Engineer: The site on this bacterial putative 4-hydroxy-4-methyl-2-oxoglutarate aldolase mixes charged side chains, aromatic rings and exposed backbone across strands and loops. A binder has to cover the nonpolar parts while compensating polar groups for the water they lose. Ours is a 68-residue minibinder with two helices.

The target sequence is: MITPNKTAEILGKFPTATIYEAAGKVGDMSPNIRPIVPEKSLSGIAYTVKIFPNDTKAVILALEEAPKGSVLVIDAGGTNRSAVWGGSSSLVSSIRGIAGCVTNGSVRDVRELIKIGIPVYAAGISPRGTLKNHEGWSKKTISVGGVSISTGDYIIADEDGVLVVEASMGIKLCELAEKQFEAEHLREKRIKMGETLSTILGIEKSGN

The starting binder is: SEREREIRELEFSLEHAEEDHERVLRQHRRRYGGGNSPEARADLREIREDYQEYREELEKMLEEARRQ

The predicted pose of the binder on its target:
């Protein structure tokens, strides 16, 4: 039996588009959640955080509590006016082994985020800071990017966006993603050998 | 004003919370196939309690902002 961390590692070897197809075309977050740190893919175990608007106390507490290999998934509470993640959060992550951050909020300190190299996916960039007055929640089921996430779900992300895999499906999806990846490789070989895409996909052409 | 902006932002947050709650409920139904096992019922109860607590706190913040 493979561990959740090993499962995340295996899933992270595949493009998100490949996993999306293998999963039955589900789990994709809204396309407005974009990679902030270029060329840094992400895989790990979701650690969910729900904050009150413009208040990051729960994020700070989660950075201290989340296990190594966690991806902090932060529901910013319906606004992206303030940065919920910055250079300090990425630095703490690099020290504590937090795998990355995904949020429907904004982030800041982009130059520093890139230098530190922890993957960050966000819906905006803003220099505006937050209050730290209200405890939110951690480890509850939340919604980010139109997808519900529970702590323990798998987060896979790359340049195409963020994909969520339910915890119960992770092991099976490793097998399905491998099959999908092989099928895609075969398709690429057929294209390189001169077959048309309409032929490969079985698309009918109008003809008389 | 700053107060007016805070009020509007809290109002948007309440609308967002309701929409997200509905999405979380739909995912619960999908994950459990609409079943009513002890695990499904416990998870549903927690989802509802968490939403109620979050919404009540937002409403308190909004009421306070309107009074100030």
């Amino acid at each position: 039996m493979i561990t959740p961390n090993k499962t995340a590692e295996i899933l992270g070897k595949f493009p998100t588009a490949t996993i999306y197809e293998a999963a039955g075309k589900v789990g994709d977050m809204s396309p407005n959640i974009r990679p902030i740190v270029p060329e840094k893919s992400l895989s790990g175990i979701a650690y969910t955080v729900k904050i009150f608007p413009n208040d990051t106390k729960a994020v700070i507490l989660a950075l201290e509590e989340a296990p190594k290999g966690s991806v902090l998934v932060i529901d910013a509470g319906g606004t992206n006016r303030s940065a919920v993640w910055g250079g300090s959060s990425s630095l703490v992550s690099s020290i504590r082994g937090i795998a990355g951050c995904v949020t429907n909020g904004s982030v800041r300190d982009v130059r520093e985020l890139i230098k530190i190299g922890i993957p960050v996916y966000a819906a905006g960039i803003s220099p505006r800071g937050t209050l730290k007055n209200h405890e939110g929640w951690s480890k509850k089921t939340i919604s980010v990017g139109g997808v519900s996430i529970s702590t323990g779900d798998y987060i896979i992300a790359d340049e195409d966006g963020v994909l969520v895999v339910e915890a119960s499906m992770g092991i099976k999806l490793c097998e399905l993603a491998e099959k999908q990846f092989e099928a895609e490789h075969l398709r690429e070989k057929r294209i390189k050998m001169g077959e048309t895409l309409s032929t490969i996909l079985g698309i009918e052409k109008s003809g008389n | 004003s700053e107060r007016e902006r805070e009020i509007r932002e809290l109002e948007f947050s309440l609308e967002h919370a309701e929409e997200d709650h509905e999405r979380v409920l739909r995912q619960h139904r999908r994950r459990y196939g609409g079943g009513n096992s002890p695990e499904a019922r416990a998870d549903l109860r927690e989802i509802r309690e968490d939403y109620q607590e979050y919404r009540e706190e937002l409403e308190k913040m909004l009421e306070e902002a309107r009074r100030q």

Analyst: Every structure and outcome we discuss is a structural model's prediction, plausible but unconfirmed by measurement.

Engineer: With the starting design as the running best, what do the binder substitutions E9Y and E46H do?

Analyst: They are predicted to be severely damaging. In the starting binder, Glu9 on the first helix hydrogen-bonds to target Asn54 and Thr79, while Glu46 on the second forms a salt bridge with target Lys140. The mutant gives up both carboxylates and has no reliable placement on the target.

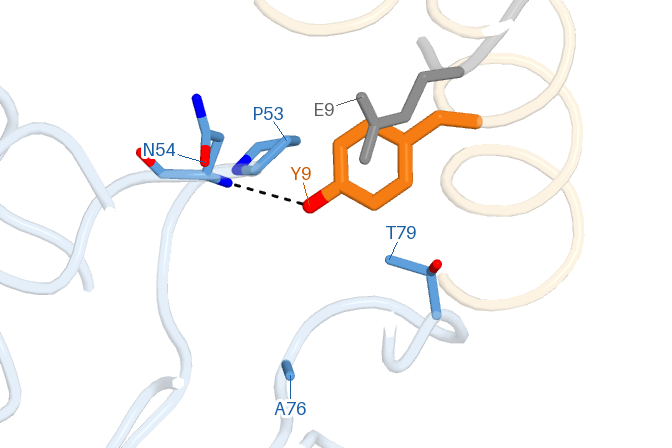
E9Y beside target Asn54 and Thr79, with the old side chain gray, the new one orange and target residues blue. Only one of the repeated predictions is pictured each time, with dashes for its possible hydrogen bonds; the text goes by what most predictions agree on, which may be fewer bonds.

Engineer: What about E22Q, Y32N and M61L?

Analyst: These are predicted to be tolerated, with no gain, so they are not kept. Binder positions 22 and 32 make no lasting contact either way. Binder Met61 rests against target Phe52 and His134, whereas leucine only grazes His134, suggesting that methionine's reach is dispensable.

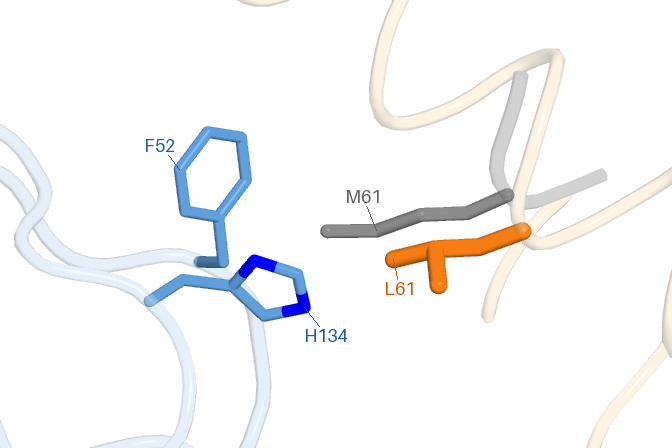
M61L with target Phe52 and His134.

Engineer: How does E9H fare with E57F?

Analyst: The pair is expected to reduce affinity sharply. It replaces the binder's hydrogen-bonding Glu9 along with Glu57, which lies against target Phe52 and His134. A phenyl ring might seem suited to those neighbours, but no dependable complex emerges to show how it would sit.

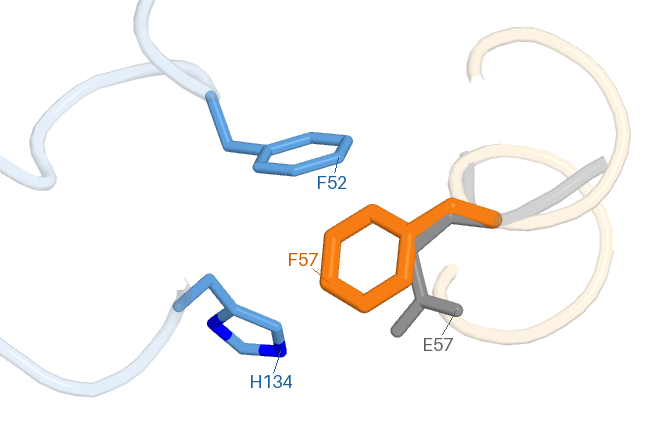
E57F laid onto the earlier design's pose, near target Phe52 and His134.

Engineer: And D20H with Y54W?

Analyst: A large loss of affinity is predicted. Binder Asp20 touches target Ser143, close to the like-charged Asp75. Binder Tyr54 nestles among target Lys50, Phe52 and Trp137 and hydrogen-bonds to the Ile51 backbone. Tryptophan may be too bulky there, but the mutant's position is uncertain, and either substitution could be responsible.

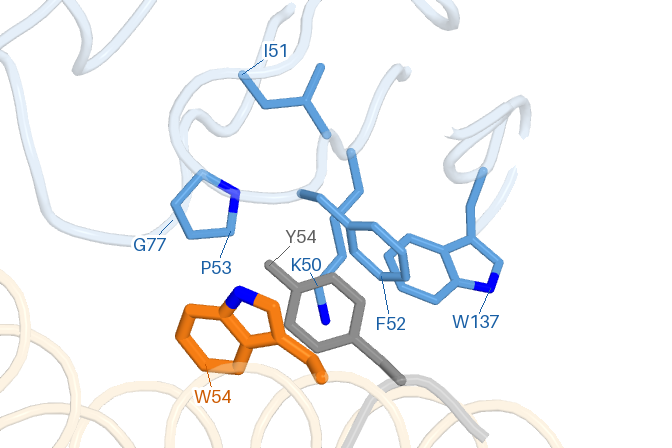
Y54W among target Lys50, Ile51, Phe52 and Trp137.

Engineer: What happens with E9N and H16W?

Analyst: This mutant is also predicted to be highly damaging, with no settled binding arrangement. Binder His16 lies over target Gly77 and Gly78, where a larger ring could crowd the loop backbone. Asparagine meanwhile shortens and neutralizes binder position 9.

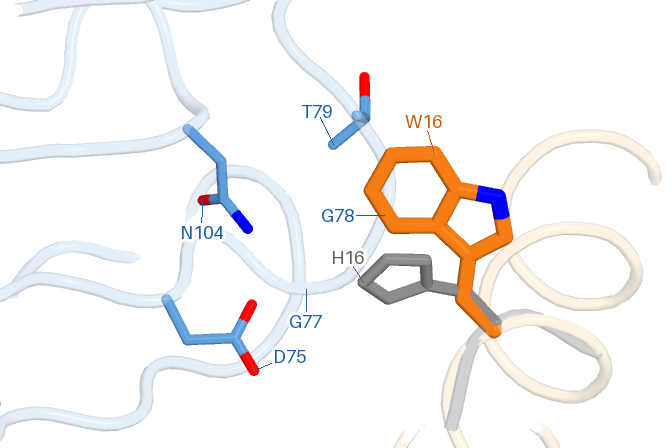
H16W laid onto the earlier design's pose, by target Asp75, Gly77 and Gly78.

Engineer: Suppose we combine S13F and R23H.

Analyst: That is expected to reduce affinity. Binder Ser13 hydrogen-bonds to the backbone of target Gly77; phenylalanine trades that bond for packing against Pro53, Ala76, Gly77 and Thr79. Binder His23 only brushes target Ser143 and Gly146, losing the hydrogen bonds that Arg23 makes to them and to Ser148. The added packing apparently cannot cover the losses.

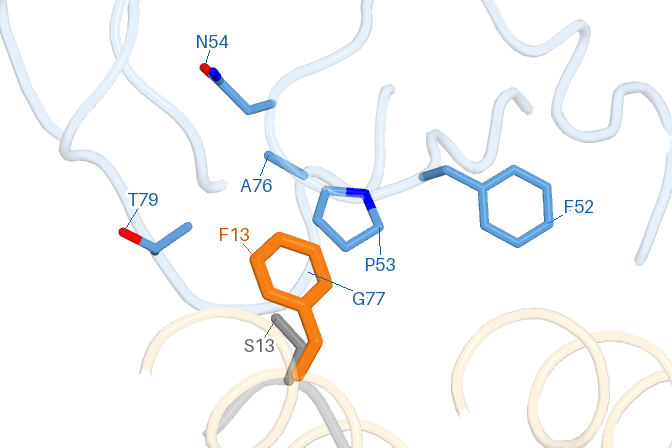
S13F near target Pro53, Ala76, Gly77 and Thr79.

Engineer: On the second helix, what do E46H, D50Y and E53R do?

Analyst: Together they are predicted to be damaging. Binder Glu46 and Asp50 both form salt bridges with target Lys140, and both bridges go, although the new Tyr50 leans on target Lys50, Trp137 and Lys140. Binder Arg53 also loses glutamate's contact with Trp137. Stripping acids from a helix that faces lysines is a plausible cause.

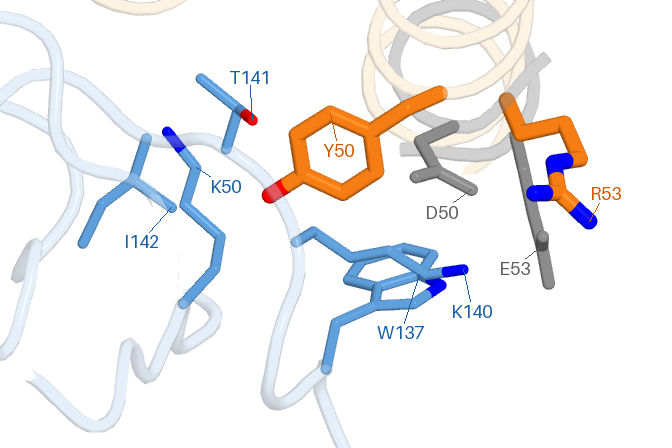
D50Y and E53R with target Lys50, Trp137 and Lys140.

Engineer: What if E9Y is paired with L58F?

Analyst: Affinity is expected to fall steeply, and the binder cannot be placed with any certainty. Its Leu58 normally sits against target Pro53. Both mutants carrying Tyr9 fare badly, which casts suspicion on the tyrosine without clearing Phe58.

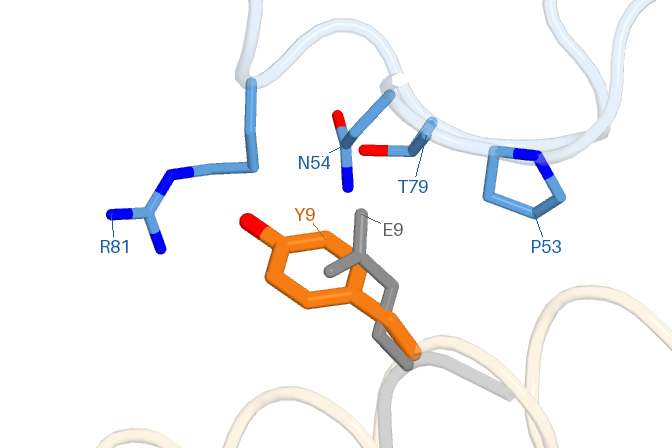
E9Y laid onto the earlier design's pose, near target Pro53, Asn54, Thr79 and Arg81.

Engineer: How about R3Q, H16Q and V24K?

Analyst: They are expected to reduce affinity, and the binder docks differently. Its Val24 originally rests on target Thr141 and Ile142, whereas Lys24 pairs with target Glu135. Binder Gln16 leaves the glycine loop and skims target Phe52, while position 3 stays out of contact. Putting a charge at a packing position may drive the shift.

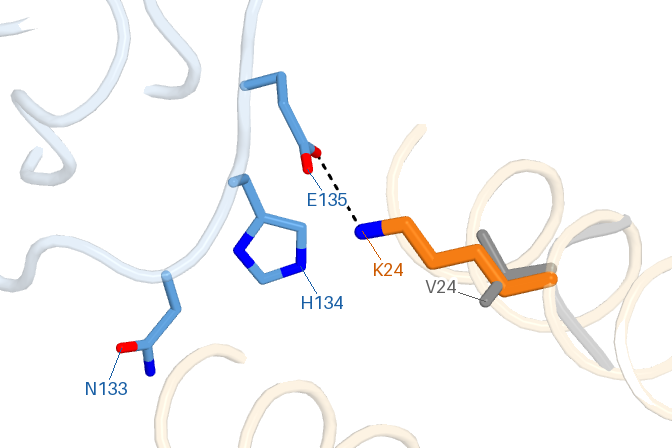
V24K near target His134 and Glu135, with the old binder laid onto the new pose.

Engineer: What comes of E9N with E53D?

Analyst: The combination is predicted to be damaging. Binder Asp53 still touches target Trp137, but Asn9 keeps neither of glutamate's hydrogen bonds to target Asn54 and Thr79. That makes position 9 the likelier source of the loss.

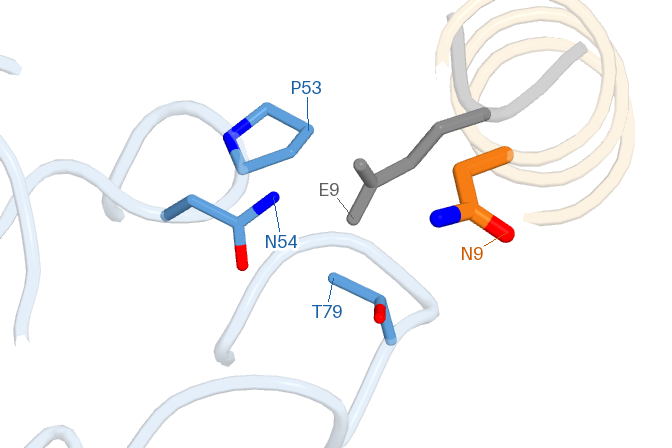
E9N beside target Pro53, Asn54 and Thr79.

Engineer: And R31M with D50N?

Analyst: Lower affinity is expected. Binder position 31 has no stable contact before or after. Binder Asn50 still lies against target Lys140, but a neutral amide cannot form the salt bridge, so the charge probably matters. The bond from binder Glu9 to target Thr79 also disappears.

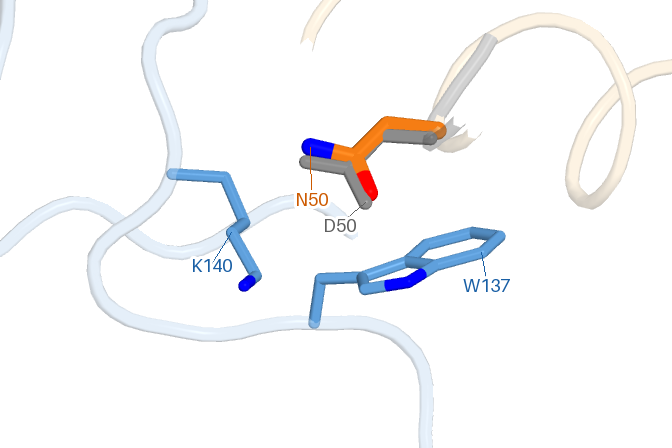
D50N with target Trp137 and Lys140.

Engineer: What is the effect of E9D and Q27N?

Analyst: They are predicted to be tolerated, and the starting design remains the running best. Each shortens a side chain while preserving its functional group. Binder Asp9 loses target Thr79 but holds the hydrogen bond to Asn54, and binder Asn27 still meets target Ser148. At position 9, charge seems to count for more than length.

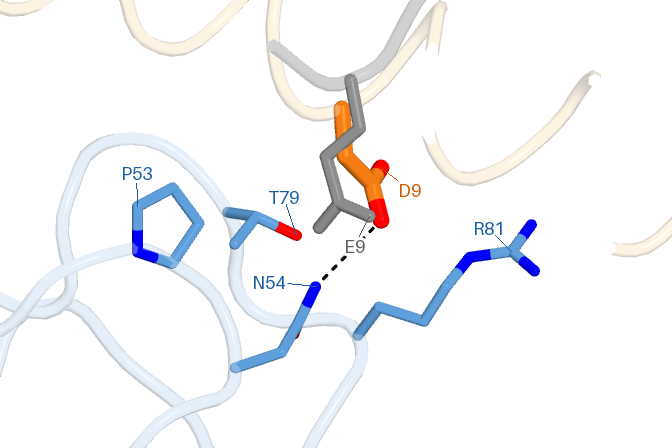
E9D near target Asn54, Thr79 and Arg81.

Engineer: How do E9Q, S13H and D50E behave together?

Analyst: They are expected to reduce affinity greatly, leaving no trustworthy bound structure. The binder loses its charge at position 9, gains a ring where Ser13 meets the target backbone, and lengthens the acid facing target Lys140. Their separate effects cannot be untangled.

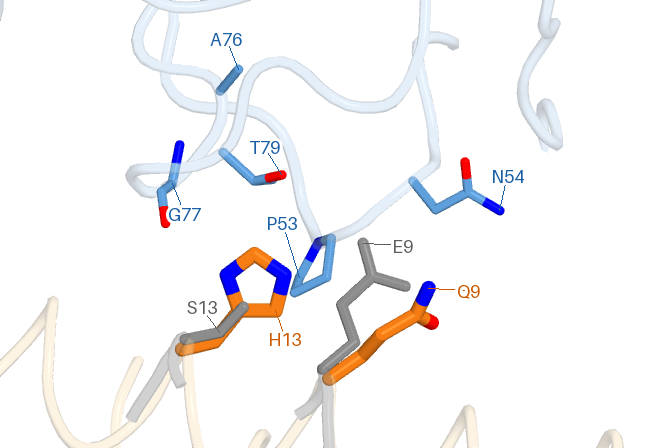
S13H and E9Q with target Asn54, Gly77 and Thr79.

Engineer: What about R5E and F12R?

Analyst: This pair is predicted to be advantageous, and the mutant becomes the running best. Binder Arg5 has no steady partner, whereas Glu5 forms a salt bridge with target Arg81. Binder Arg12 only just reaches target Gly78, replacing a phenylalanine with no lasting contact. Matching the target's positive charge is the likelier explanation, though neither substitution is isolated.

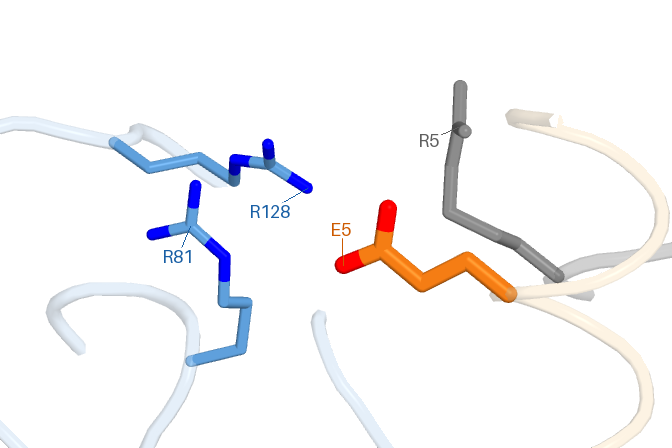
R5E with target Arg81 and Arg128.

Engineer: On that background, what do E9D and R23V do?

Analyst: They are expected to enhance affinity, and both carry forward. In the running best, binder Arg23 touches target Gly146 and has a backbone hydrogen bond to Ser148. Valine instead fits against target Ser143, Val147 and Ser148, a strand surface that may suit a compact nonpolar group. Binder Asp9 retains target Asn54, and binder Glu5 gains a bridge to target Arg128, although binder Glu46 loses its bridge to Lys140.

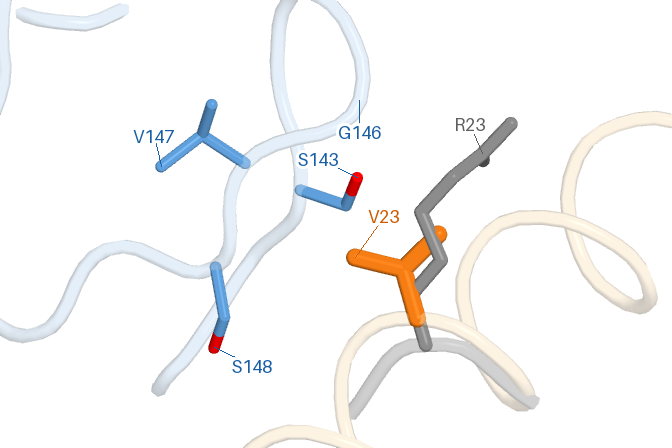
R23V beside target Ser143, Gly146, Val147 and Ser148.

Engineer: What follows from E5K, D9A and Y51S?

Analyst: The set is predicted to be damaging and is dropped. Binder Lys5 forfeits the bridges to target Arg81 and Arg128, and Ala9 has no side-chain group to hydrogen-bond with target Asn54. Binder Ser51 gives up only a faint contact with target Trp137, so the missing acids probably matter most.

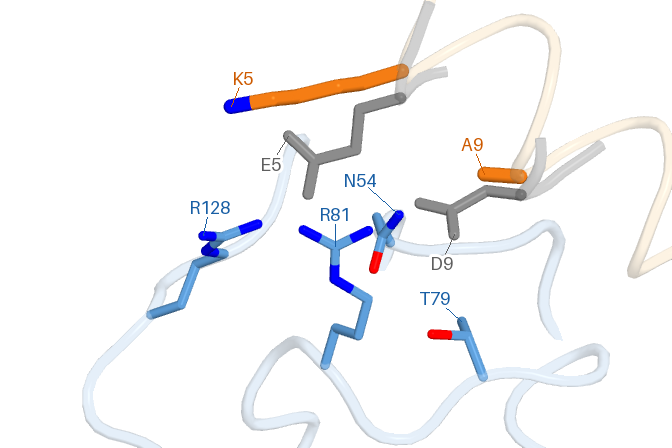
D9A and E5K near target Asn54, Arg81 and Arg128.

Engineer: And H16Q, Q27N and M61V?

Analyst: Enhanced affinity is expected, making this the running best. Binder Gln16 stays on target Gly78, Asn27 on Ser148 and Val61 on Phe52, yet each sheds contacts, including hydrogen bonds from the former His16 to target Asp75 and from Gln27 to target Glu166. Those local changes do not explain the gain.

Elsewhere, binder Asp20, Glu53 and Glu57 acquire hydrogen bonds to target Ser143, Trp137 and His134 respectively, while binder Tyr54 loses its bond to the target backbone. Smaller side chains may let the helices settle differently.

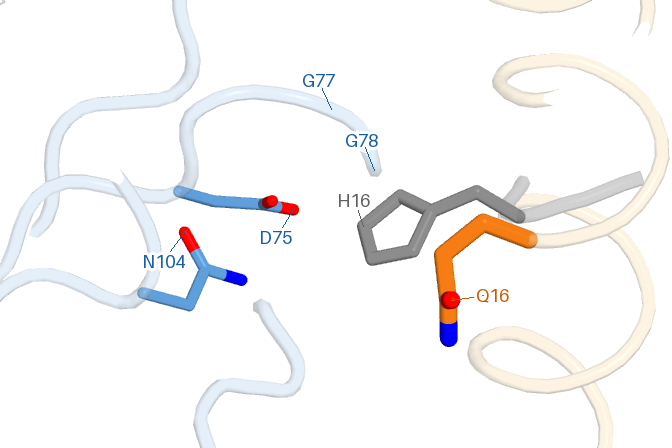
H16Q with target Asp75, Gly77 and Gly78.

Engineer: How does R12L fare with R30H?

Analyst: They are predicted to be tolerated, leaving the running best unchanged. The binder loses Arg12's contact with target Gly78 and Arg30's salt bridge with target Glu166, while its Gln16 picks up target Gly77. Neither arginine appears essential.

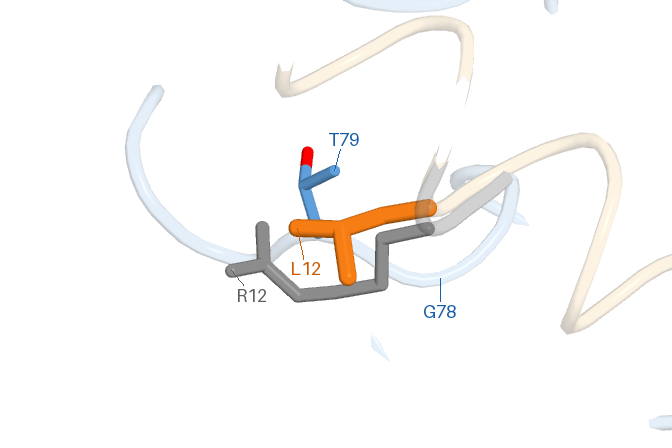
R12L beside target Gly78 and Thr79.

Engineer: Which design comes out best overall?

Analyst: The one carrying R5E, E9D, F12R, H16Q, R23V, Q27N and M61V. Its interface is confidently modelled, and its predicted affinity is far better than the starting design's.

Its sequence is: SEREEEIRDLERSLEQAEEDHEVVLRNHRRRYGGGNSPEARADLREIREDYQEYREELEKVLEEARRQ

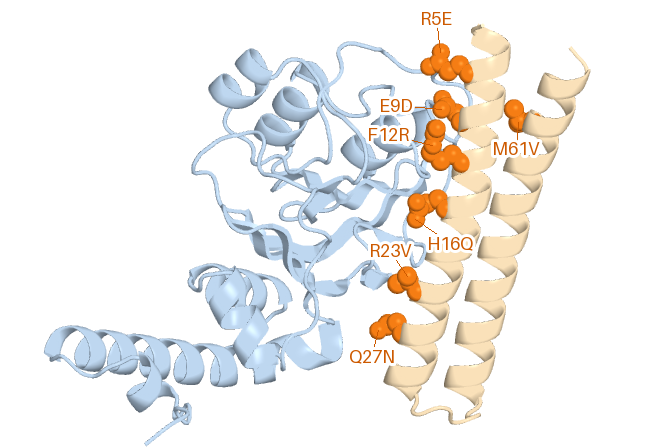
The whole final complex, with the target pale blue, the binder pale orange and side chains that differ from the start as orange spheres.

Engineer: So what does this target want from a binder?

Analyst: The predictions favor acids at binder position 5, facing target Arg81 and Arg128; at position 9, bonding to Asn54; and at position 50, pairing with Lys140. Along the first helix they also favor a small hydrogen-bonding Ser13 against the target's glycine loop, and valines at 23 and 24 against the stretch from target Thr141 to Ser148. On the second, binder Tyr54, Leu58 and Val61 cover the patch formed by target Phe52, Pro53 and Trp137, with binder Glu53 and Glu57 adding hydrogen bonds.

They disfavor neutralizing positions 9 or 50, placing positive charge at 5 or 24, and introducing larger rings at 9, 13, 16, 54, 57 or 58. Because every mutant combines substitutions, each of these preferences remains an inference.